# Side-chain edits in a minibinder against ribosomal protein L22

Target, 60S ribosomal protein L22 from Pezizomycotina: MAPATKKSGAAAKKGQKVTKKFIINCSQPVNDKIFDIQAFEKFLHDRIKVEGRTGNLGDTVAISQQGDGKIEVIAHQEFSGRYLKYLTKKFLKKQQLRDWLRVVSTSKGVYELRFFNVVNDEAEDDDE

Starting binder, 63 residues: DEELEEFLKNLEILFRILAIFIRRLRNSAGASREEREKQIRMIKKALKRIMEAVYEIEEAANQ

Folding the sequences together gives this model.
């Protein structure tokens, strides 16, 4: 009995895929008392889509605070850092903080909320 | 009334942001001219946003 040619169709199985970990460091604006990290955690919980639906994270995506102004996101399915960065920027805009804070990738899977850096070399100069 | 409270909270946050950039400018004695000009631009932007927020509060309070 020859082994059948199979497509790798088991991609949907929970816990069989690469688990990705993301950190969003919000410590600076939290310490300055301009950022509500609990509201941000709730926003992510409500906005991250799993299976095309928001608010349905279950065991697939876990969001927790690590203390010291950091949010940890653990995804047990395909989940892009770009999507997380997009949602973070959307929250900043909703809170009217987008003019003051940038979402910077400091390393793979790690993002930080930073005020405008005094030394900018190619930042957008959109003053509105 | 809940809308008004949200606008007041936003105004308080804007004043904190203004204070942050004022402090950065005060502490920039050794910084380049470009760096100081950017801090001043951020202060101007914060003041503009504060004035906009005051108009929103005025409208909400007159409702």
């Amino acid at each position: 009995m020859a082994p059948a040619t199979k497509k790798s169709g088991a991609a949907a199985k929970k816990g069989q895929k690469v688990t990705k970990k993301f950190i969003i460091n919000c410590s600076q604006p939290v310490n300055d008392k301009i950022f509500d990290i609990q509201a941000f955690e709730k926003f992510l919980h409500d906005r991250i889509k799993v299976e095309g639906r928001t608010g349905n994270l279950g065991d697939t995506v876990a969001i927790s605070q690590q203390g010291d102004g950091k949010i940890e996101v653990i995804a047990h399915q395909e989940f892009s850092g770009r999507y997380l960065k997009y949602l973070t920027k959307k929250f900043l805009k909703k809170q009217q903080l987008r003019d003051w804070l940038r979402v910077v990738s400091t390393s793979k899977g790690v993002y930080e909320l930073r005020f405008f850096n005094v030394v900018n070399d190619e930042a957008e100069d959109d003053d509105e | 009334d809940e809308e008004l409270e949200e606008f007041l909270k936003n105004l308080e946050i804007l004043f904190r942001i203004l204070a942050i950039f004022i402090r950065r400018l005060r502490n920039s004695a050794g910084a380049s001219r470009e760096e100081r000009e950017k801090q001043i631009r951020m202060i101007k932007k914060a003041l503009k946003r504060i004035m906009e927020a005051v108009y929103e509060i005025e409208e909400a309070a007159n409702q």

The binder laid two helices across a site made largely of target loops. Helix 1 met target Asp32, Lys33, Ile34 and Phe115, helix 2 met target Asp99 and Val118, and both reached target Trp100 and Phe116. All structures and binding effects described here were computed, not measured.

Each design was made from, and compared with, the best design up to that point, called the reference. Residues belong to the binder unless marked as the target's.

## Design 1: arginine 41 to tyrosine and alanine 46 to phenylalanine

On helix 2, Arg41 had no stable target contact, while Ala46 lay against target Trp100. Predicted affinity decreased sharply, and the binder could not be placed reliably. A phenyl ring may not have fitted where a methyl group met the tryptophan, although neither edit was tested alone.

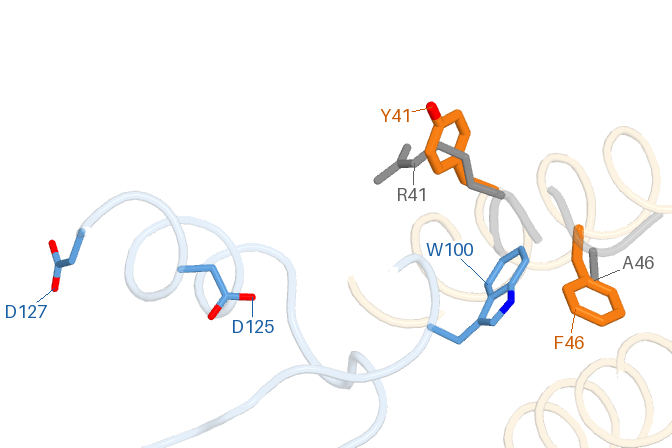
Alanine 46 to phenylalanine and arginine 41 to tyrosine near target Trp100, Asp125 and Asp127, with old side chains gray, new ones orange and target residues blue. Throughout, dashed lines are the polar contacts of just the one model drawn; the text goes by what most predictions agree on, which may be fewer bonds.

## Design 2: leucine 14 to proline

Leu14, in helix 1, rested on target Trp100. The proline variant was predicted to bind worse. Pro14 only grazed the tryptophan and the binder shifted: Ile13 and Ile17 left target Ile34, and Arg24 lost its hydrogen bond to the target backbone. New contacts with target Phe115 and Asp99 did not compensate. Proline, which lacks a backbone amide hydrogen, probably distorted the helix.

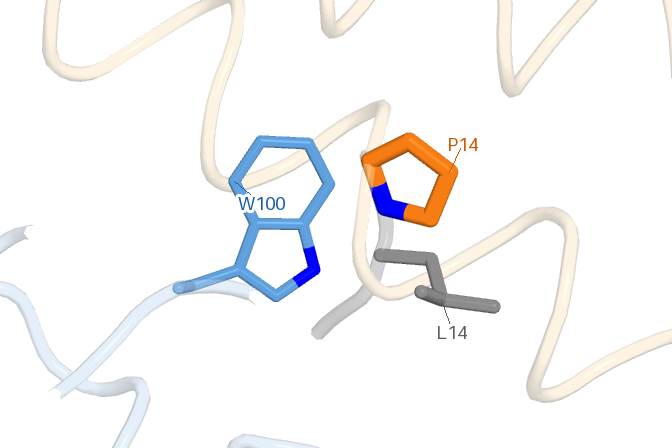
Leucine 14 to proline, beside target Trp100.

## Design 3: asparagine 10 to phenylalanine

Asn10, in helix 1, made only glancing contact with target Gln96. Predicted affinity was essentially unchanged, and the edit was not kept. Phe10 did pack against the glutamine, apparently adding too little to matter here.

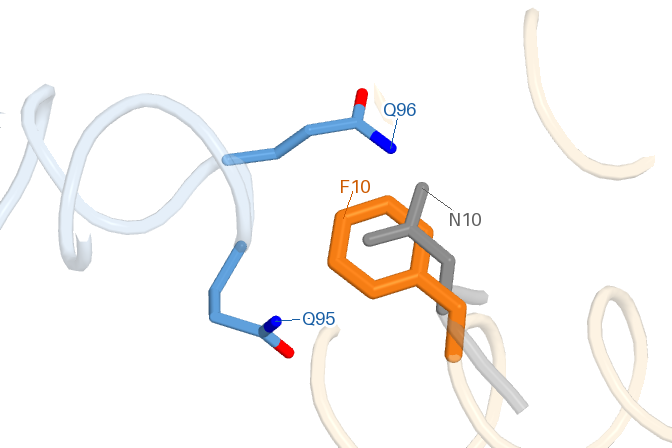
Asparagine 10 to phenylalanine, with target Gln95 and Gln96.

## Design 4: isoleucine 20 to alanine and arginine 24 to phenylalanine

On helix 1, Ile20 touched target Asp32 and Phe115, and Arg24 hydrogen-bonded to the backbone of target Phe116. The pair was predicted to be damaging. No dependable binding geometry emerged. Alanine offers less packing surface and a phenyl ring cannot replace arginine's hydrogen bond, so either edit could have contributed.

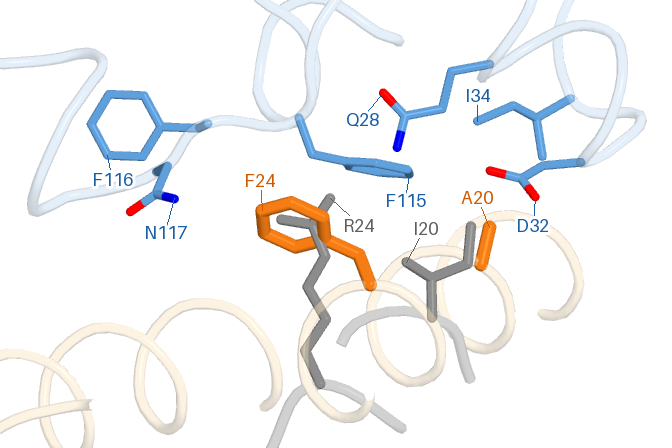
Isoleucine 20 to alanine and arginine 24 to phenylalanine, near target Asp32, Phe115 and Phe116.

## Design 5: arginine 16 to leucine

Arg16, in helix 1, lay along target Lys33 and Ile34 and hydrogen-bonded to that lysine's backbone. Leucine was predicted to be tolerated, without a gain, and the reference stood. Leu16 preserved the packing but not the hydrogen bond, suggesting that nonpolar contact was sufficient here.

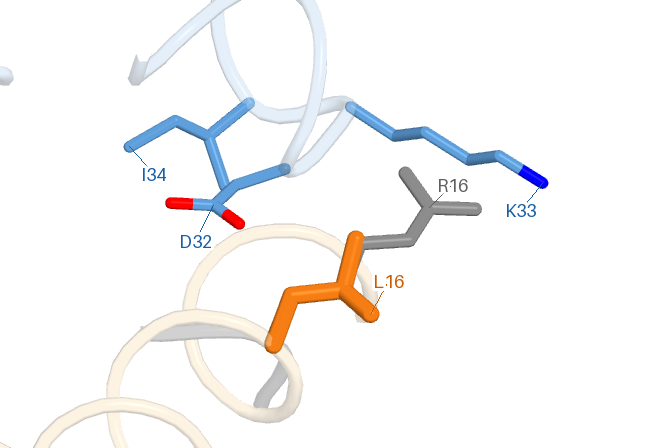
Arginine 16 to leucine, with target Asp32, Lys33 and Ile34.

## Design 6: glutamate 5 to arginine

Glu5, early in helix 1, had no lasting contact with the target. The design was about level with the reference by the score and was set aside. Arg5 also found no partner, which probably explains why reversing the charge mattered little.

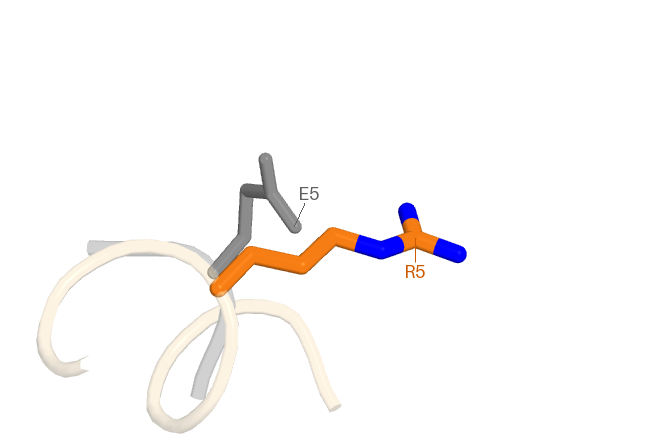
Glutamate 5 to arginine, with no target residue near enough to draw.

## Design 7: isoleucine 20 to histidine and glutamate 35 to tyrosine

Ile20 sat against target Asp32 and Phe115, and Glu35, in helix 2, against target Val118. Predicted binding stayed about the same, so neither edit was retained. His20 kept only the contact with target Phe115, and Tyr35 had no steady partner. The lost contacts may have been minor, or the edits may have offset each other.

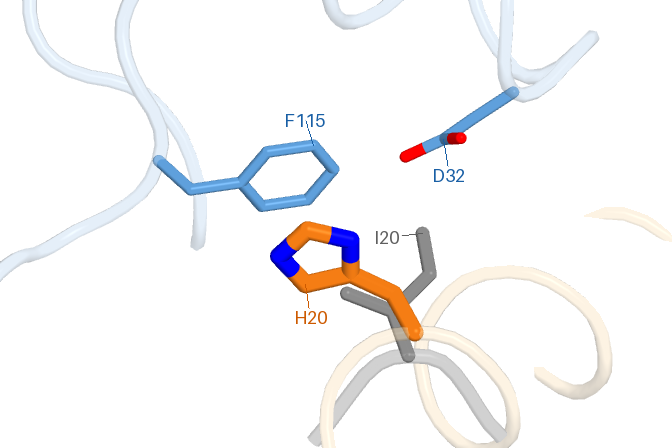
Isoleucine 20 to histidine, beside target Asp32 and Phe115.

## Design 8: asparagine 10 to serine and methionine 42 to valine

Asn10 brushed target Gln96, while Met42, in helix 2, touched target Trp100 and Phe116. The pair was predicted to be neutral and was not adopted. Ser10 remained marginal, Val42 reached both aromatic residues, and Glu35 came off target Val118. A smaller hydrophobic side chain thus seemed adequate at position 42.

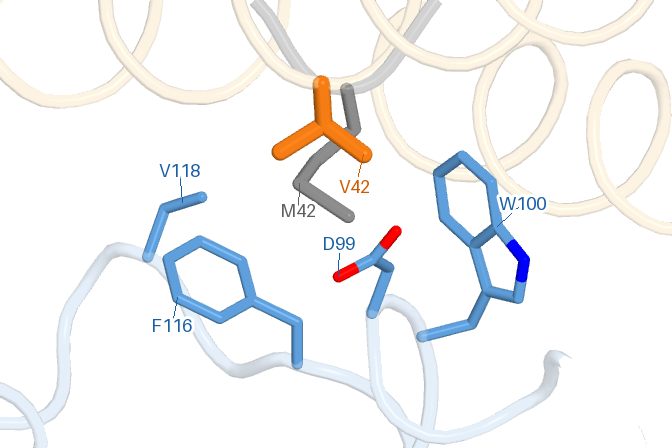
Methionine 42 to valine, among target Asp99, Trp100, Phe116 and Val118.

## Design 9: phenylalanine 21 to tyrosine and lysine 38 to phenylalanine

Phe21, in helix 1, contacted target Trp100 and Phe115, and Lys38, in helix 2, leaned on target Phe116. The modelled interface improved, and this design became the reference.

Tyr21 stayed on the tryptophan and added a hydrogen bond to the backbone of target Phe116. Phe38 spread across target Phe116, Asn117 and Val118. Loops often leave backbone groups free to pair with a hydroxyl, and a flat ring offers more nonpolar surface than lysine. Both features plausibly helped, but this comparison could not separate them.

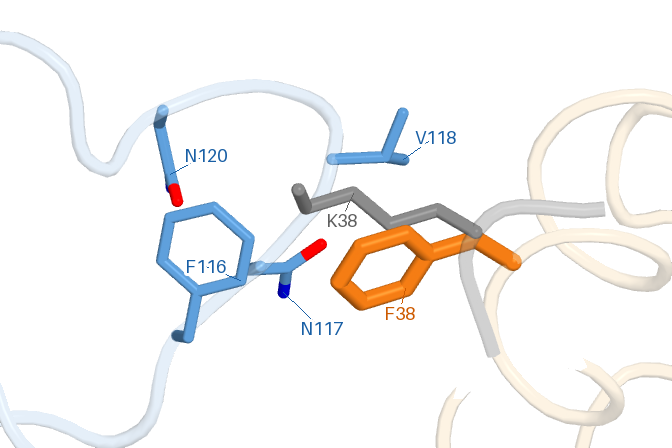
Lysine 38 to phenylalanine, with target Phe116, Asn117, Val118 and Asn120.

## Design 10: arginine 16 to tyrosine and isoleucine 17 to phenylalanine

Arg16 engaged target Lys33 and Ile34, and its helix 1 neighbor Ile17 bridged target Ile34 and Trp100. This design was predicted to bind far worse. Its placement was too uncertain to assign contacts. Adjacent rings may have crowded the space around target Ile34, though the loss could not be traced to either edit.

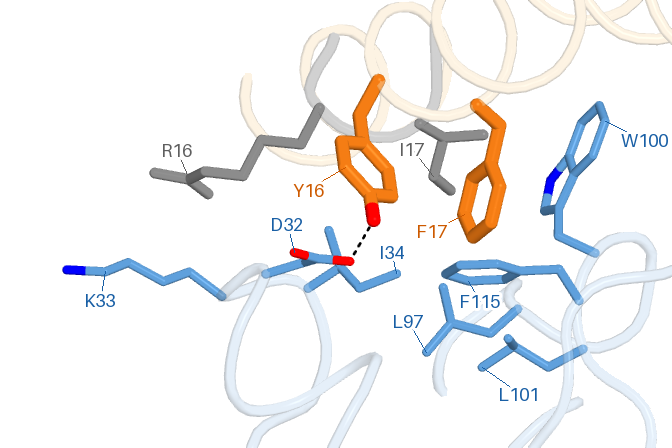
Isoleucine 17 to phenylalanine and arginine 16 to tyrosine, near target Lys33, Ile34 and Trp100.

## Design 11: isoleucine 13 to glutamine

Ile13, in helix 1, made a hydrophobic contact with target Ile34. With glutamine, predicted affinity decreased. Gln13 nevertheless touched target Ile34 and Leu97 and hydrogen-bonded to the backbone of the former, while Arg16 lost its bond to target Lys33. That bond had seemed dispensable in design 5, so the likelier cost was removing a polar amide from water to place it among hydrophobic side chains.

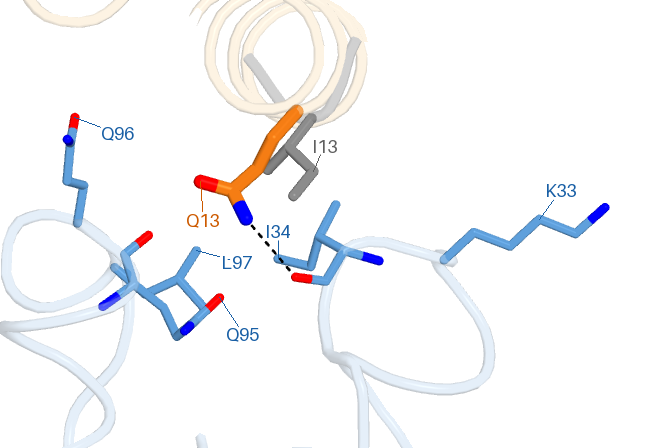
Isoleucine 13 to glutamine, near target Lys33, Ile34 and Leu97.

## Design 12: leucine 14 to proline and alanine 46 to serine

Leu14 and Ala46 met target Trp100 from different helices. The result was far inferior by the score. Pro14 scarcely reached the tryptophan, and Arg16 lost its backbone bond to target Lys33, although Ser46 hydrogen-bonded to target Trp100 and Arg49 to the backbone of target Gln96. Helix strain from proline probably outweighed the new bonds, consistent with design 2; serine's own share remained unknown.

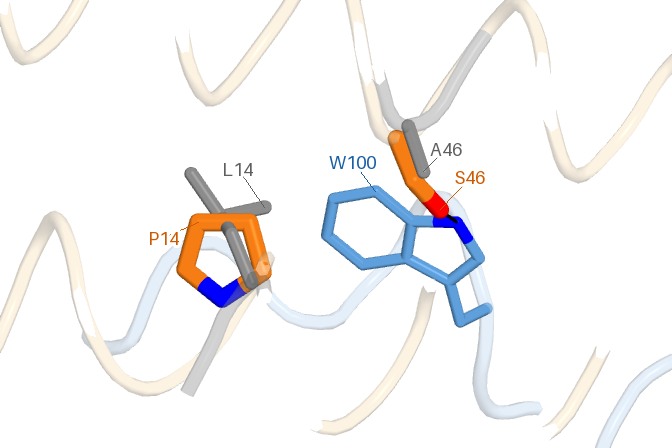
Alanine 46 to serine and leucine 14 to proline, around target Trp100.

## Design 13: asparagine 10 to phenylalanine and glutamate 35 to tyrosine

Asn10 skimmed target Gln96, and Glu35 rested on target Val118. Together the edits were predicted to be advantageous, and both entered the reference. Phe10 packed against the glutamine and Tyr35 against the valine, while Leu14 ceased to pack against target Trp100.

Neither edit had brought a gain earlier, Phe10 alone or Tyr35 alongside His20. Small contributions may have added up, or Tyr21 and Phe38 may have provided a more receptive setting. The contacts did not settle which.

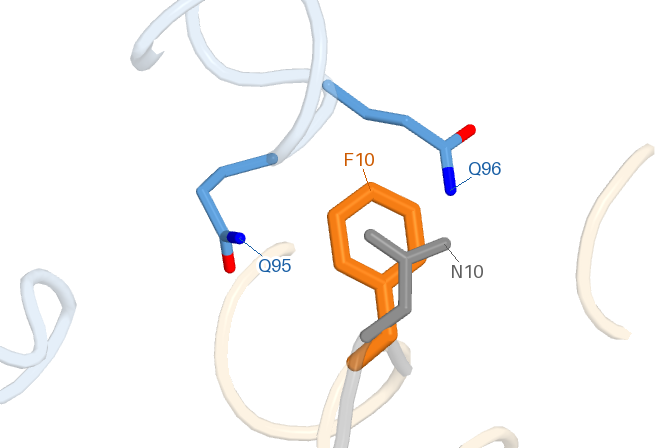
Asparagine 10 to phenylalanine, beside target Gln95 and Gln96.

## Design 14: alanine 31 to methionine and alanine 60 to valine

Neither Ala31, in the connecting loop, nor Ala60, late in helix 2, engaged the target consistently. Predicted affinity hardly moved, and the reference was retained. The larger side chains found no partners either. Tyr35 lost its contact with target Val118, suggesting that this contact contributed little.

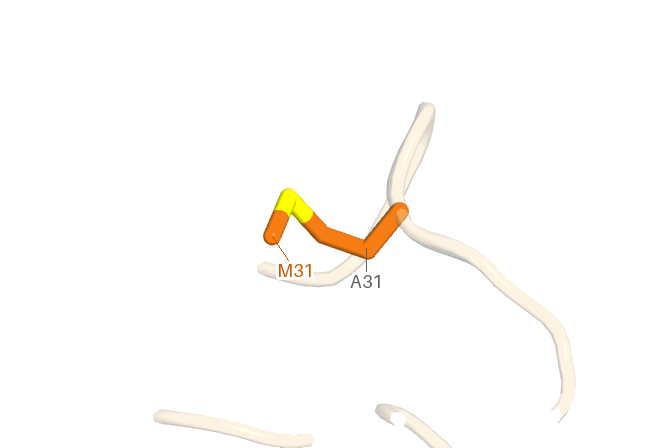
Alanine 31 to methionine, with no target residue close enough to show.

## Design 15: isoleucine 20 to tyrosine

Ile20 still lay against target Asp32 and Phe115. Predicted affinity increased, and the edit was carried forward. Tyr20 kept the packing with target Phe115 and hydrogen-bonded to target Asn117. Elsewhere, Arg23 gained a salt bridge to target Asp32, while Arg24 lost its bond to target Phe116 and Arg49 its salt bridge to target Asp99.

Tyrosine probably suited the site by combining an aromatic face with a polar tip, making a bond that the shorter histidine of design 7 had not. The rearranged arginine contacts may also have mattered.

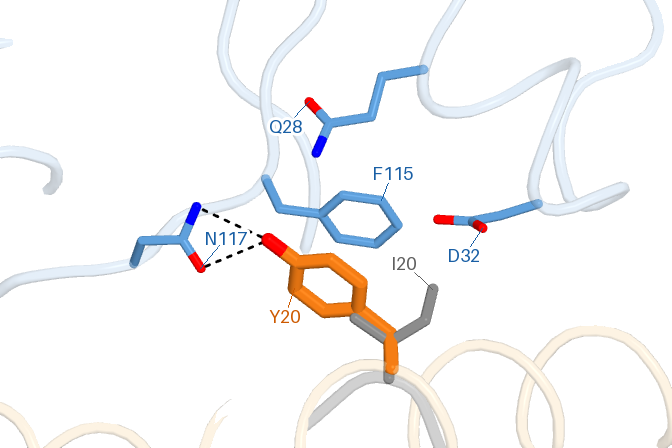
Isoleucine 20 to tyrosine, with target Gln28, Asp32, Phe115 and Asn117.

## Design 16: tyrosine 21 to phenylalanine

Tyr21 nestled against target Trp100, Phe115 and Phe116 and hydrogen-bonded to the backbone of the last. On reversion to the starting residue, the modelled interface deteriorated. Phe21 still touched target Trp100 and Phe115 but lost both packing and bonding with target Phe116. Because only the hydroxyl was removed, the result supported a role for that hydrogen bond, and Tyr21 stayed.

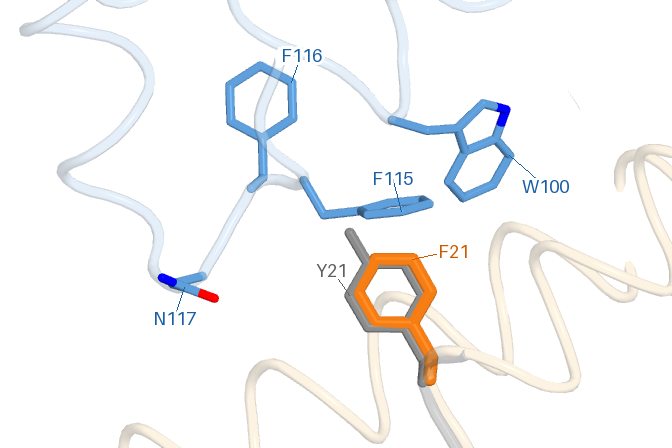
Tyrosine 21 to phenylalanine, among target Trp100, Phe115, Phe116 and Asn117.

## Design 17: arginine 24 to valine and arginine 49 to valine

Arg24 now only grazed target Asn117, whereas Arg49, in helix 2, hydrogen-bonded to target Gln96 and lay on target Trp100. The double edit was predicted to bind worse. Val24 had no stable contact, Val49 kept only the tryptophan, and a salt bridge between Arg41 and target Glu122 disappeared. Lost polar contacts or valine's modest helix propensity could have been responsible, at either position.

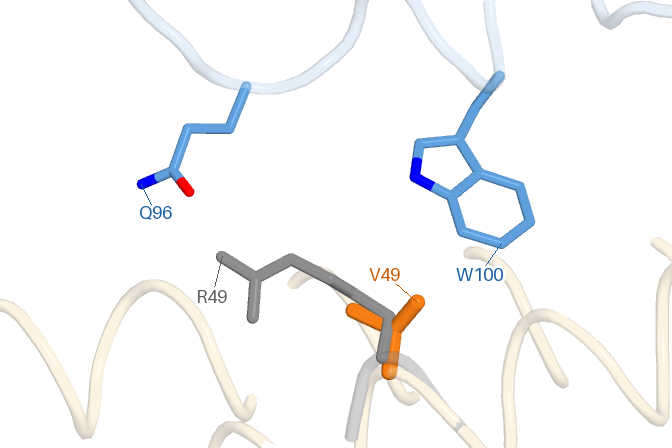
Arginine 49 to valine, beside target Gln96 and Trp100.

## The final design

Design 15 was the best overall and was predicted to bind far better than the starting binder, with a confidently modelled interface. It carried Tyr21 and Phe38 from design 9, Phe10 and Tyr35 from design 13, and its own Tyr20.

Final sequence: DEELEEFLKFLEILFRILAYYIRRLRNSAGASREYREFQIRMIKKALKRIMEAVYEIEEAANQ

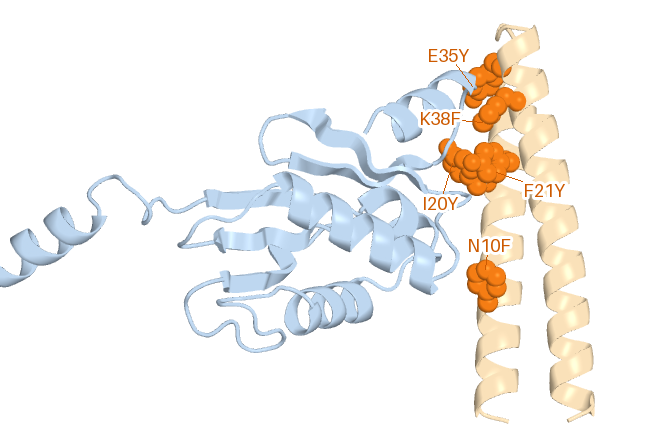
The final complex, with the target pale blue, the binder pale orange and side chains that differ from the start as orange spheres.

## What the predictions favored

The predictions favored a close-fitting hydrophobic center over target Ile34 and Trp100, built from Ile13, Ile17, a nonpolar residue at 42 and the small Ala46. Beside it, they favored aromatic side chains along target Phe115 to Val118. The clearest evidence was for tyrosines at 20 and 21, each supported by a single edit and each combining packing with a hydrogen bond. Phe38, Phe10 and Tyr35 were associated with gains only in paired edits.

Long polar side chains completed the final model, with Arg23 meeting target Asp32, Arg41 target Glu122 and Arg49 target Gln96, though none was tested alone. Position 16 accepted either arginine or leucine, and edits confined to positions 5, 31 and 60 made little difference.

The predictions disfavored proline within helix 1 and glutamine at 13, even where new hydrogen bonds formed. On the weaker evidence of paired edits, they also argued against valines at 24 and 49, alanine at 20 with phenylalanine at 24, and especially bulky rings at 16 and 17 or at 41 and 46.